Engineering a nanobody against a Pseudomonas DUF3509 protein

A tyrosine is the one aromatic residue in this binding site on the DUF3509 domain-containing protein from Pseudomonas. It sits on a strand, with a helix close by and further strands and loops completing the surface. The binder is a nanobody of 124 residues. All structures and binding outcomes described here are computed, not measured.

Target sequence: MSTPLSADAASKILVDAFQPLGCVVSSGADGHDLALGVVDAQGKTLYTEEQLGEADYADPLRLAGYIGTVRSELESRGQTLDSWQMPFITDPDALPPPVFN

Starting nanobody: EVQLVESGGGVVQPGGSLRLSCAASGFKSRNPIMYWYRQAAGIERELIASILGGIPLYYVDSVKGRFTISRDNSENTMYLQMNSLRAEDTGLYYCAASERPTGFFEDYDDADYWGQGTLVTVSS

Numbering runs sequentially along each chain and follows no antibody scheme. At the start, the binder's CDR3 pairs its backbone with target Leu46, Thr48 and Glu50, while binder Phe104 rests against the tyrosine, Tyr47, and the helix. CDR2 covers target Val24, Leu36 and Val39, and CDR1 reaches target Asp33 and Glu50. Each candidate makes one or two substitutions in the incumbent, the best binder so far, and is compared with it.

Candidate 1. With Gly103Lys in place, predicted binding is about the same as for the incumbent. This CDR3 position keeps its backbone hydrogen bond to target Thr48, and the new side chain lies against Tyr47 and Glu49, forming a salt bridge with the latter. However, binder Arg30, Arg100 and Pro101 lose backbone hydrogen bonds to the target, which may offset the gain. The starting design stays.

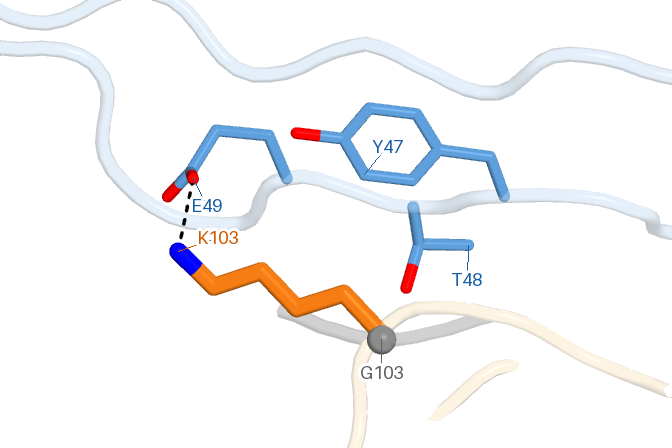
Gly103Lys beside target Tyr47, Thr48 and Glu49, with the old side chain in gray, the new one in orange and target residues in blue. These views use one predicted model apiece and draw its polar contacts as dashes; a bond that most other predictions lack is treated as absent in the text.

Candidate 2. Following Phe104Arg, the modelled complex shows impaired binding. The CDR3 phenylalanine touches target Tyr47 and the helical residues Val70, Glu73, Leu74 and Arg77, whereas the variant cannot be placed reliably. A flexible, charged side chain probably suits this largely nonpolar pocket poorly, especially near Arg77. Phe104 is kept.

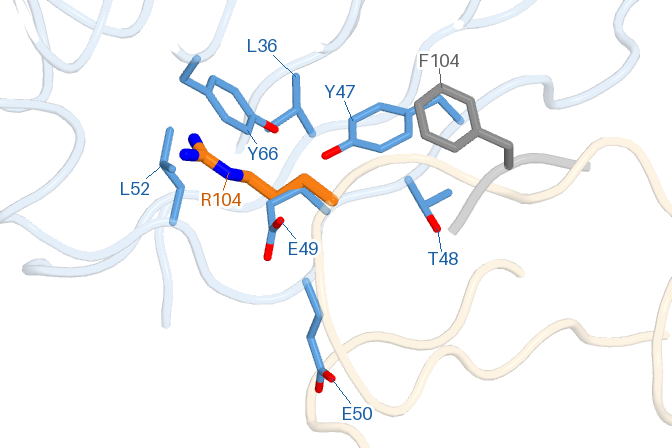
Phe104Arg laid onto the earlier design's pose, near target Leu36, Tyr47, Glu49 and Tyr66.

Candidate 3. Once Tyr58Ser + Gly103Glu is introduced, binding is expected to decrease. In the incumbent, CDR2 Tyr58 covers target Gln42 and Gly43 and hydrogen bonds to the Gln42 backbone. The variant's position is uncertain, but serine would offer that loop less surface, and glutamate would bring a like charge toward target Glu49. Either could be responsible, and neither is retained.

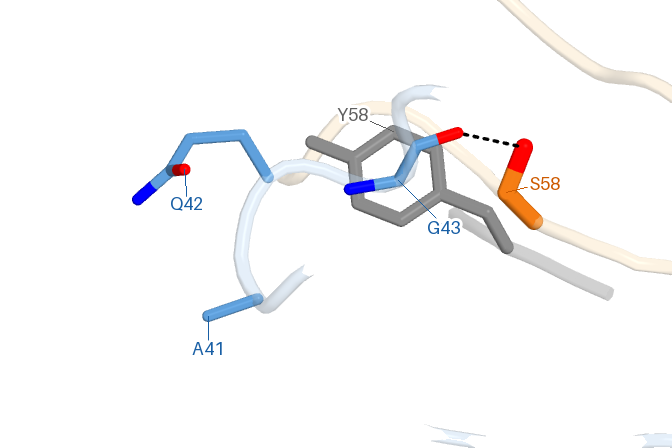
Tyr58Ser beside target Ala41, Gln42 and Gly43.

Candidate 4. On this prediction, Tyr35Asp + Gly103Leu would make binding weaker. CDR1 Tyr35 only grazes target Thr45, and binder Gly103 bonds through its backbone, as leucine could in principle. With no dependable model of the new complex, the contacts do not explain the loss or assign it to one substitution. Both are dropped.

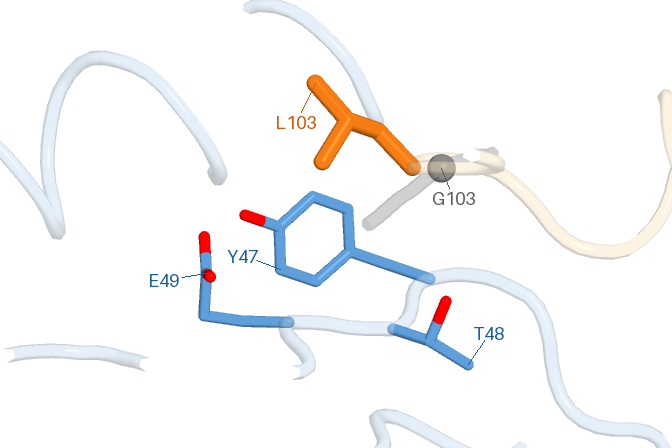
Gly103Leu beside target Tyr47, Thr48 and Glu49.

Candidate 5. With Asp107Thr in place, computed binding matches the incumbent's closely. Both aspartate and threonine at this CDR3 position make only glancing contact with target Lys44. The negative charge therefore seems to contribute little, as is common for loosely paired charges. The incumbent stands.

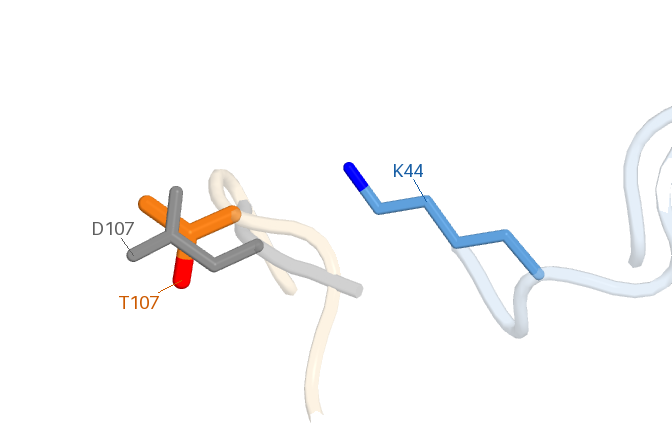
Asp107Thr beside target Lys44.

Candidate 6. Following Phe104Val, the complex is predicted to bind less well, and no clear bound arrangement emerges. Valine is nonpolar but probably too short to span the space from target Tyr47 to the helix as the ring does. Together with the arginine result, this suggests that size and shape matter here as well as hydrophobicity. Phe104 remains.

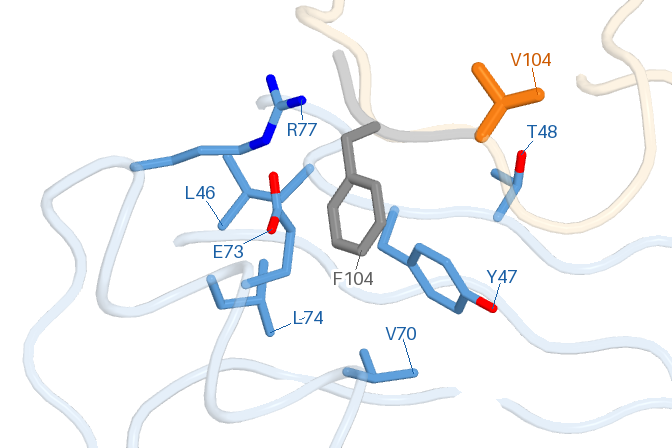
Phe104Val among target Tyr47, Val70, Glu73, Leu74 and Arg77.

Candidate 7. Once Leu57Pro is made, binding is expected to fall below the incumbent's. The CDR2 leucine sits on target Val24 and Val39, a natural match of aliphatic side chains. The variant has no trustworthy placement, but proline would shorten that reach and might also distort the loop by constraining its backbone. It is discarded.

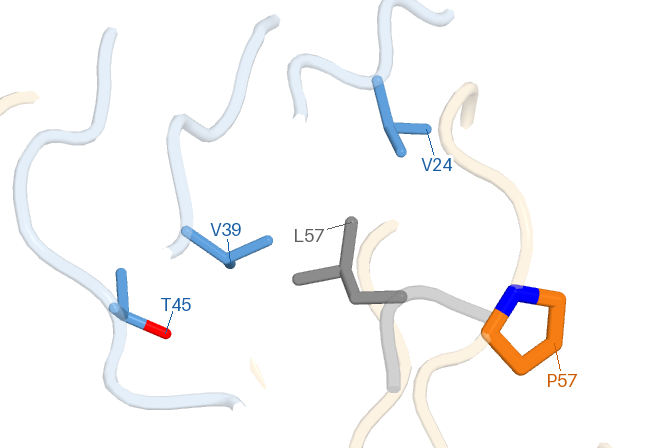
Leu57Pro laid onto the earlier design's pose, with target Val24, Val39 and Thr45.

Candidate 8. By this prediction, Arg100Tyr would weaken binding. CDR3 Arg100 meets target Thr48 through a backbone hydrogen bond, and the variant's contacts cannot be assigned with confidence. A backbone bond does not explain a side-chain preference, though an effect on the shape of CDR3 is possible. Arginine stays.

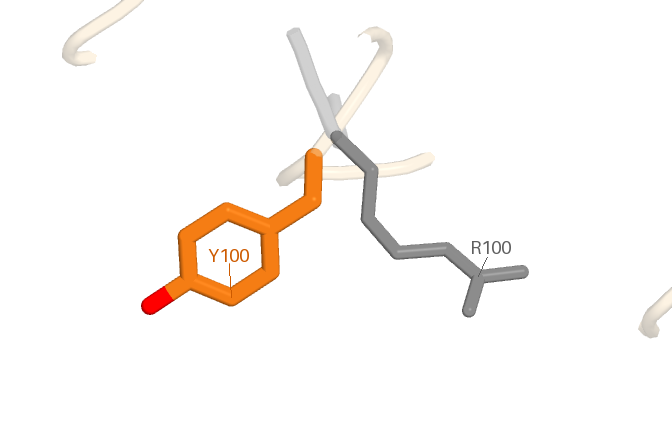
Arg100Tyr, with no target residue near enough to be drawn.

Candidate 9. With Thr102Tyr in place, predicted binding is about level with the incumbent's. The CDR3 threonine touches and hydrogen bonds to target Glu49, while tyrosine leans on Glu50 instead. Binder Asp107 gains a backbone hydrogen bond to target Lys44, but CDR1 loses hydrogen bonds to Glu50 and packing against Thr48. The exchanges appear to balance, and the substitution is not adopted.

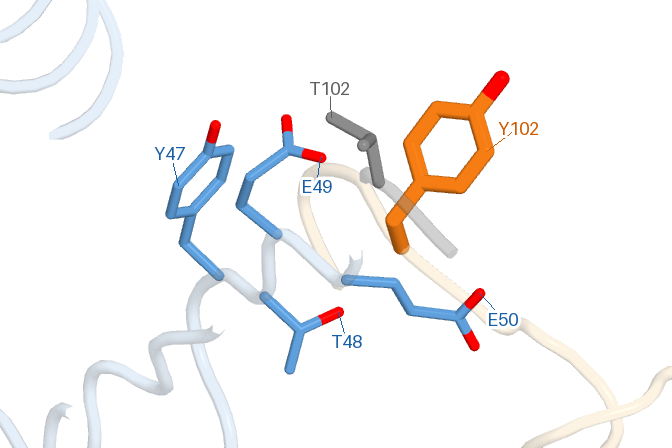
Thr102Tyr beside target Tyr47, Thr48, Glu49 and Glu50.

Candidate 10. Following Pro101Arg, the modelled complex shows essentially unchanged binding. The CDR3 proline's packing and backbone pairing with target Glu50 give way to a backbone hydrogen bond with Thr48. Binder Ser29 and Arg30 lose hydrogen bonds to Glu50, and binder Arg100 loses its bond to Thr48. This polar network seems able to rearrange at little cost. The incumbent is kept.

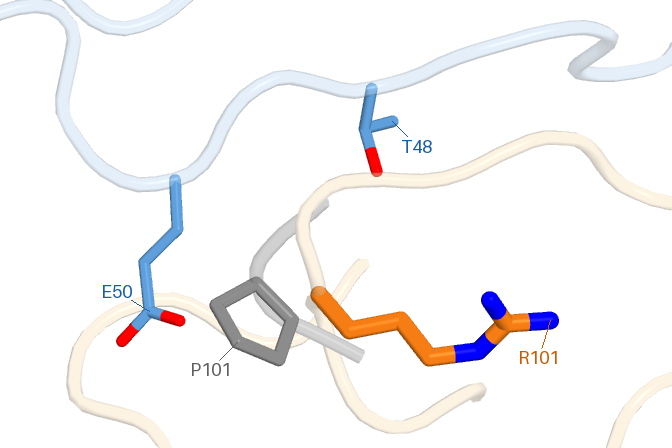
Pro101Arg beside target Thr48 and Glu50.

Candidate 11. Once Pro101His + Phe105Leu is introduced, binding is expected to decrease. CDR3 Phe105 lies along target Thr45 through Thr48 and pairs its backbone with Leu46, while the variant's binding mode is unresolved. Since position 101 tolerates arginine, loss of the broad ring is a plausible cause, but histidine may carry its own penalty near target Glu50. Neither substitution goes forward.

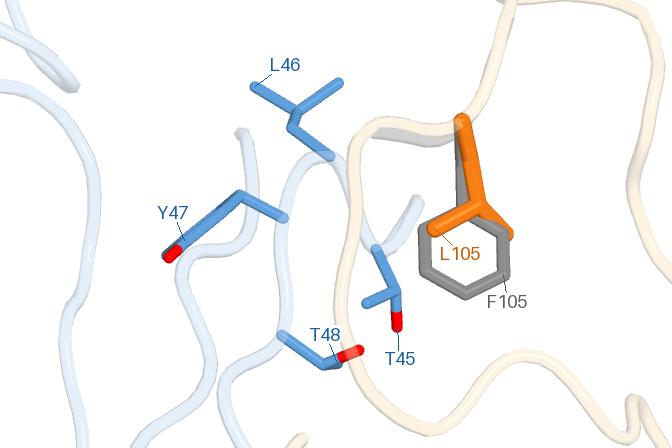
Phe105Leu beside target Thr45, Leu46, Tyr47 and Thr48.

Candidate 12. On this prediction, Leu52Phe would make binding stronger. The CDR2 leucine reaches only target Leu36, whereas phenylalanine also meets Ala35, Thr48, Glu49 and Glu50. The larger, flat side chain appears to bridge two target strands, outweighing the contacts lost between binder Phe105 and target Thr48 and between binder Tyr108 and target Lys44. This candidate becomes the incumbent.

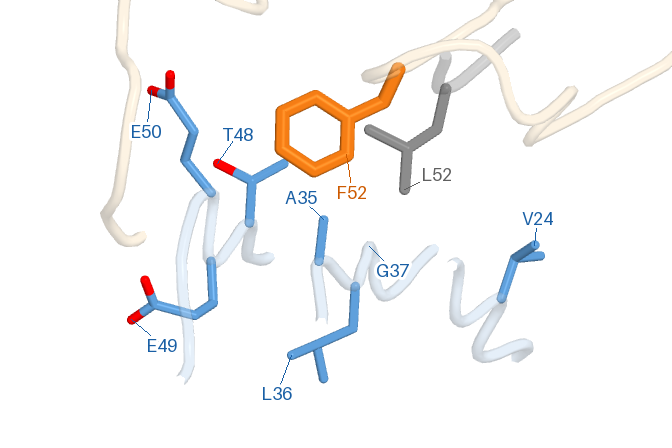
Leu52Phe among target Ala35, Leu36, Thr48, Glu49 and Glu50.

Candidate 13. With Pro101Tyr + Gly103Tyr in place, predicted binding is weaker than for the new incumbent. Binder Tyr103 keeps the backbone bond to target Thr48 and adds contact with Tyr47, but binder Tyr101 finds no lasting partner. Neighbouring Arg100 and Thr102 lose hydrogen bonds to target Thr48, Glu49 and Glu50. Two bulky rings so close together may unsettle CDR3, and the pair is rejected.

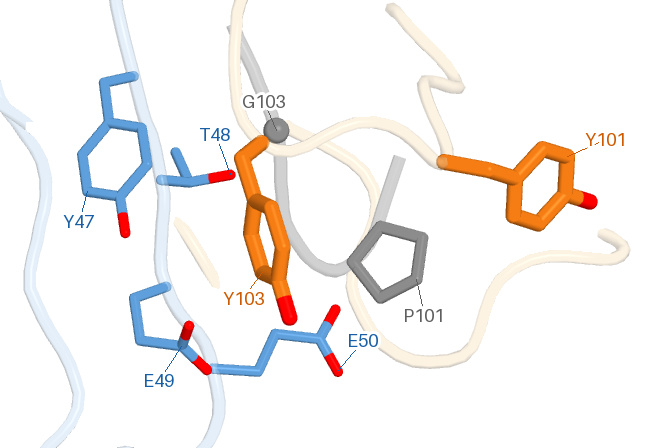
Pro101Tyr + Gly103Tyr beside target Tyr47, Thr48, Glu49 and Glu50.

Candidate 14. Following Phe52Thr, computed binding is severely impaired, and the complex has no well-defined geometry. A small, polar threonine is unlikely to cover the surface that the ring spans, from target Ala35 and Leu36 across to Glu50. The predicted order of phenylalanine, leucine and threonine suggests a preference for nonpolar bulk. Phe52 stays.

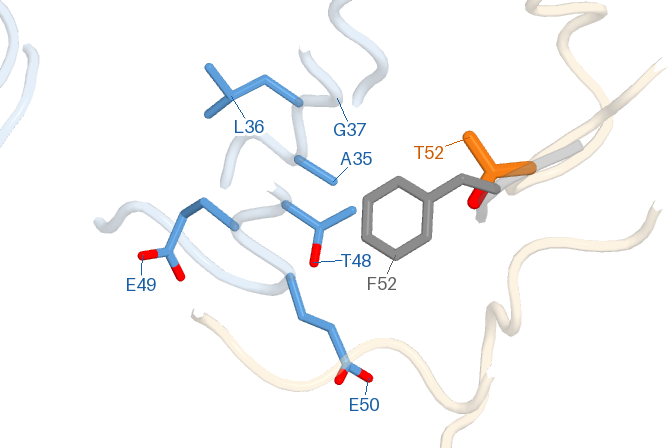
Phe52Thr among target Ala35, Leu36, Thr48, Glu49 and Glu50.

Candidate 15. Once Ile55Leu + Gly103Lys is introduced, binding is expected to increase greatly. In CDR2, leucine keeps isoleucine's contacts with target Val24 and Val25 and trades polar Ser26 for nonpolar Leu36. In CDR3, lysine preserves the backbone bond to target Thr48, lies against Tyr47 and forms a salt bridge with Glu49. Binder Phe52 loses contact with Leu36, and binder Tyr58 and Arg100 lose hydrogen bonds to target Gln42 and Thr48, respectively. Gly103Lys alone is neutral in the starting design, but that design lacks Phe52 and Ile55Leu is never tested singly, so the gain belongs to the pair. Both join Phe52 in the incumbent.

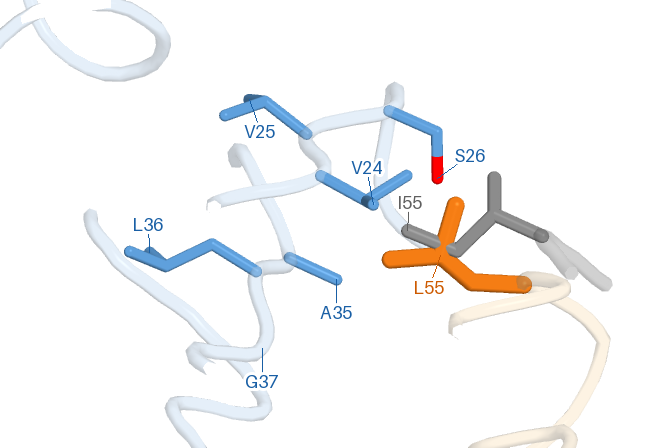
Ile55Leu beside target Val24, Val25, Ser26 and Leu36.

Candidate 16. By this prediction, Pro56Gln + Phe105Tyr would leave binding about the same. CDR2 position 56 merely brushes target Val24 with either side chain. Binder Tyr105 keeps the packing and backbone bond with target Leu46 but loses Thr45, which binder Leu57 now touches. Retaining an aromatic ring and the backbone pairing may be enough here. The incumbent is unchanged.

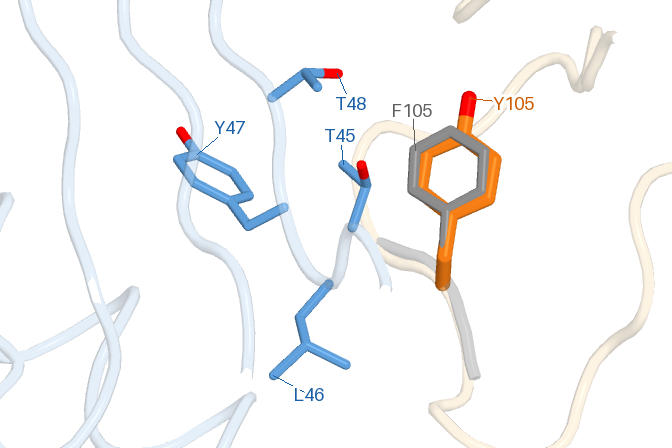
Phe105Tyr beside target Thr45, Leu46, Tyr47 and Thr48.

Candidate 17. With Leu55Gly in place, predicted binding is far weaker than for the incumbent. The leucine's contacts with target Val24, Val25 and Leu36 disappear, leaving only a faint touch on Ser26. Glycine probably leaves this hydrophobic patch uncovered and may also loosen CDR2. Leu55 is retained.

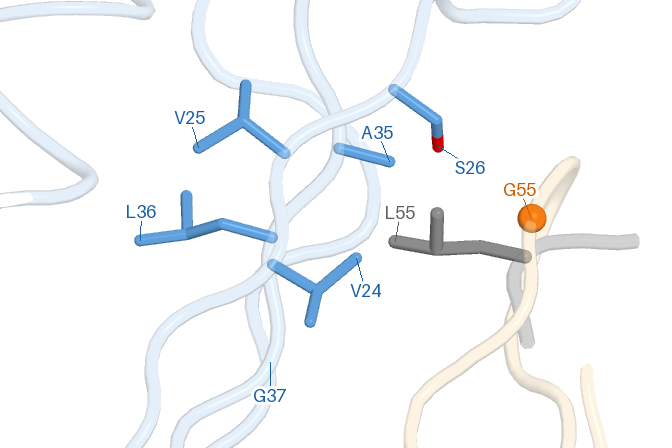
Leu55Gly beside target Val24, Val25, Ser26 and Leu36.

Candidate 18. Following Asn31Lys + Leu57Trp, the complex is predicted to bind much less well. In the incumbent, CDR1 Asn31 touches and hydrogen bonds to target Glu50, and binder Leu57 fits against target Gly37 and Val39. The variant cannot be positioned with confidence. Tryptophan may be too large, or lysine may fail to replace the short asparagine despite a charge that complements Glu50. Both are set aside.

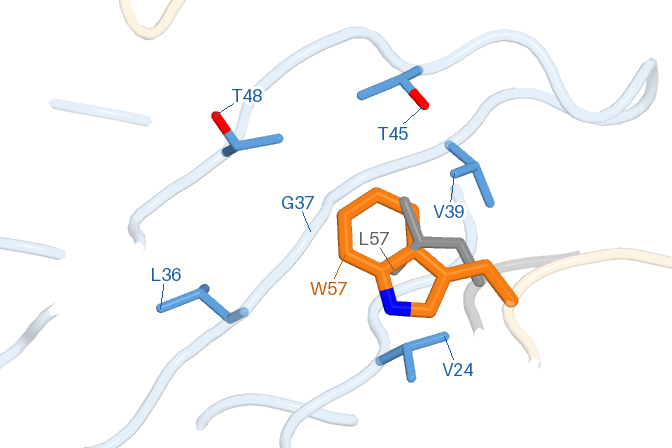
Leu57Trp among target Val24, Gly37, Val39 and Thr45.

The best design overall is candidate 15, which carries Leu52Phe + Ile55Leu + Gly103Lys and is predicted to bind far more strongly than the starting nanobody.

Final sequence: EVQLVESGGGVVQPGGSLRLSCAASGFKSRNPIMYWYRQAAGIERELIASIFGGLPLYYVDSVKGRFTISRDNSENTMYLQMNSLRAEDTGLYYCAASERPTKFFEDYDDADYWGQGTLVTVSS

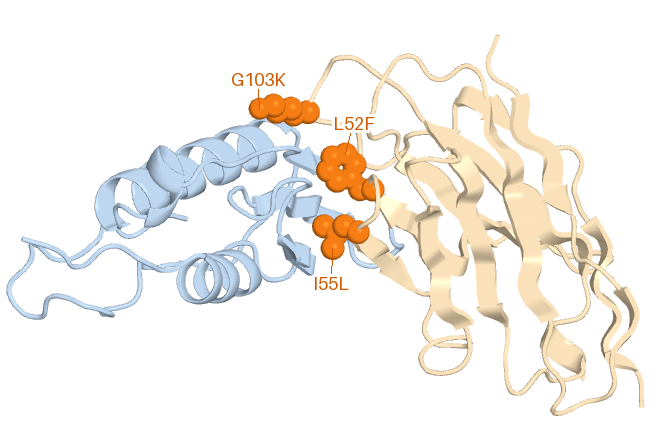
The whole final complex, with the target in pale blue, the binder in pale orange and the side chains that differ from the start as orange spheres.

For this target, the predictions favor a binder that pairs its CDR3 backbone with the Tyr47 strand and covers the nearby nonpolar surfaces. Binder positions 103 and 105 supply the backbone bonds to target Thr48 and Leu46, with phenylalanine or tyrosine acceptable at 105. Between them, position 104 favors phenylalanine against target Tyr47 and the helix. Lysine at 103 complements target Glu49, although a predicted gain appears only alongside Leu55 and Phe52.

In CDR2, the predictions favor well-fitted hydrophobic side chains: an aromatic ring at 52 over target Thr48 through Glu50, leucine at 55 on target Val24, Val25 and Leu36, and leucine at 57 against target Gly37 and Val39. Polar contacts border this core in the final model, with binder Arg30 and Asn31 engaging target Glu50 and binder Glu106 pairing with target Arg77. Binder positions 101, 102 and 107 each tolerate a single substitution without benefit.

The changes to avoid, on these predictions, are small side chains at binder positions 52 and 55, a small or positively charged one at 104, proline at 57 and tyrosine at 100. Tryptophan at 57, serine at 58, leucine at 105, and glutamate, leucine or tyrosine at 103 also warrant caution, though each is disfavored only as part of a pair.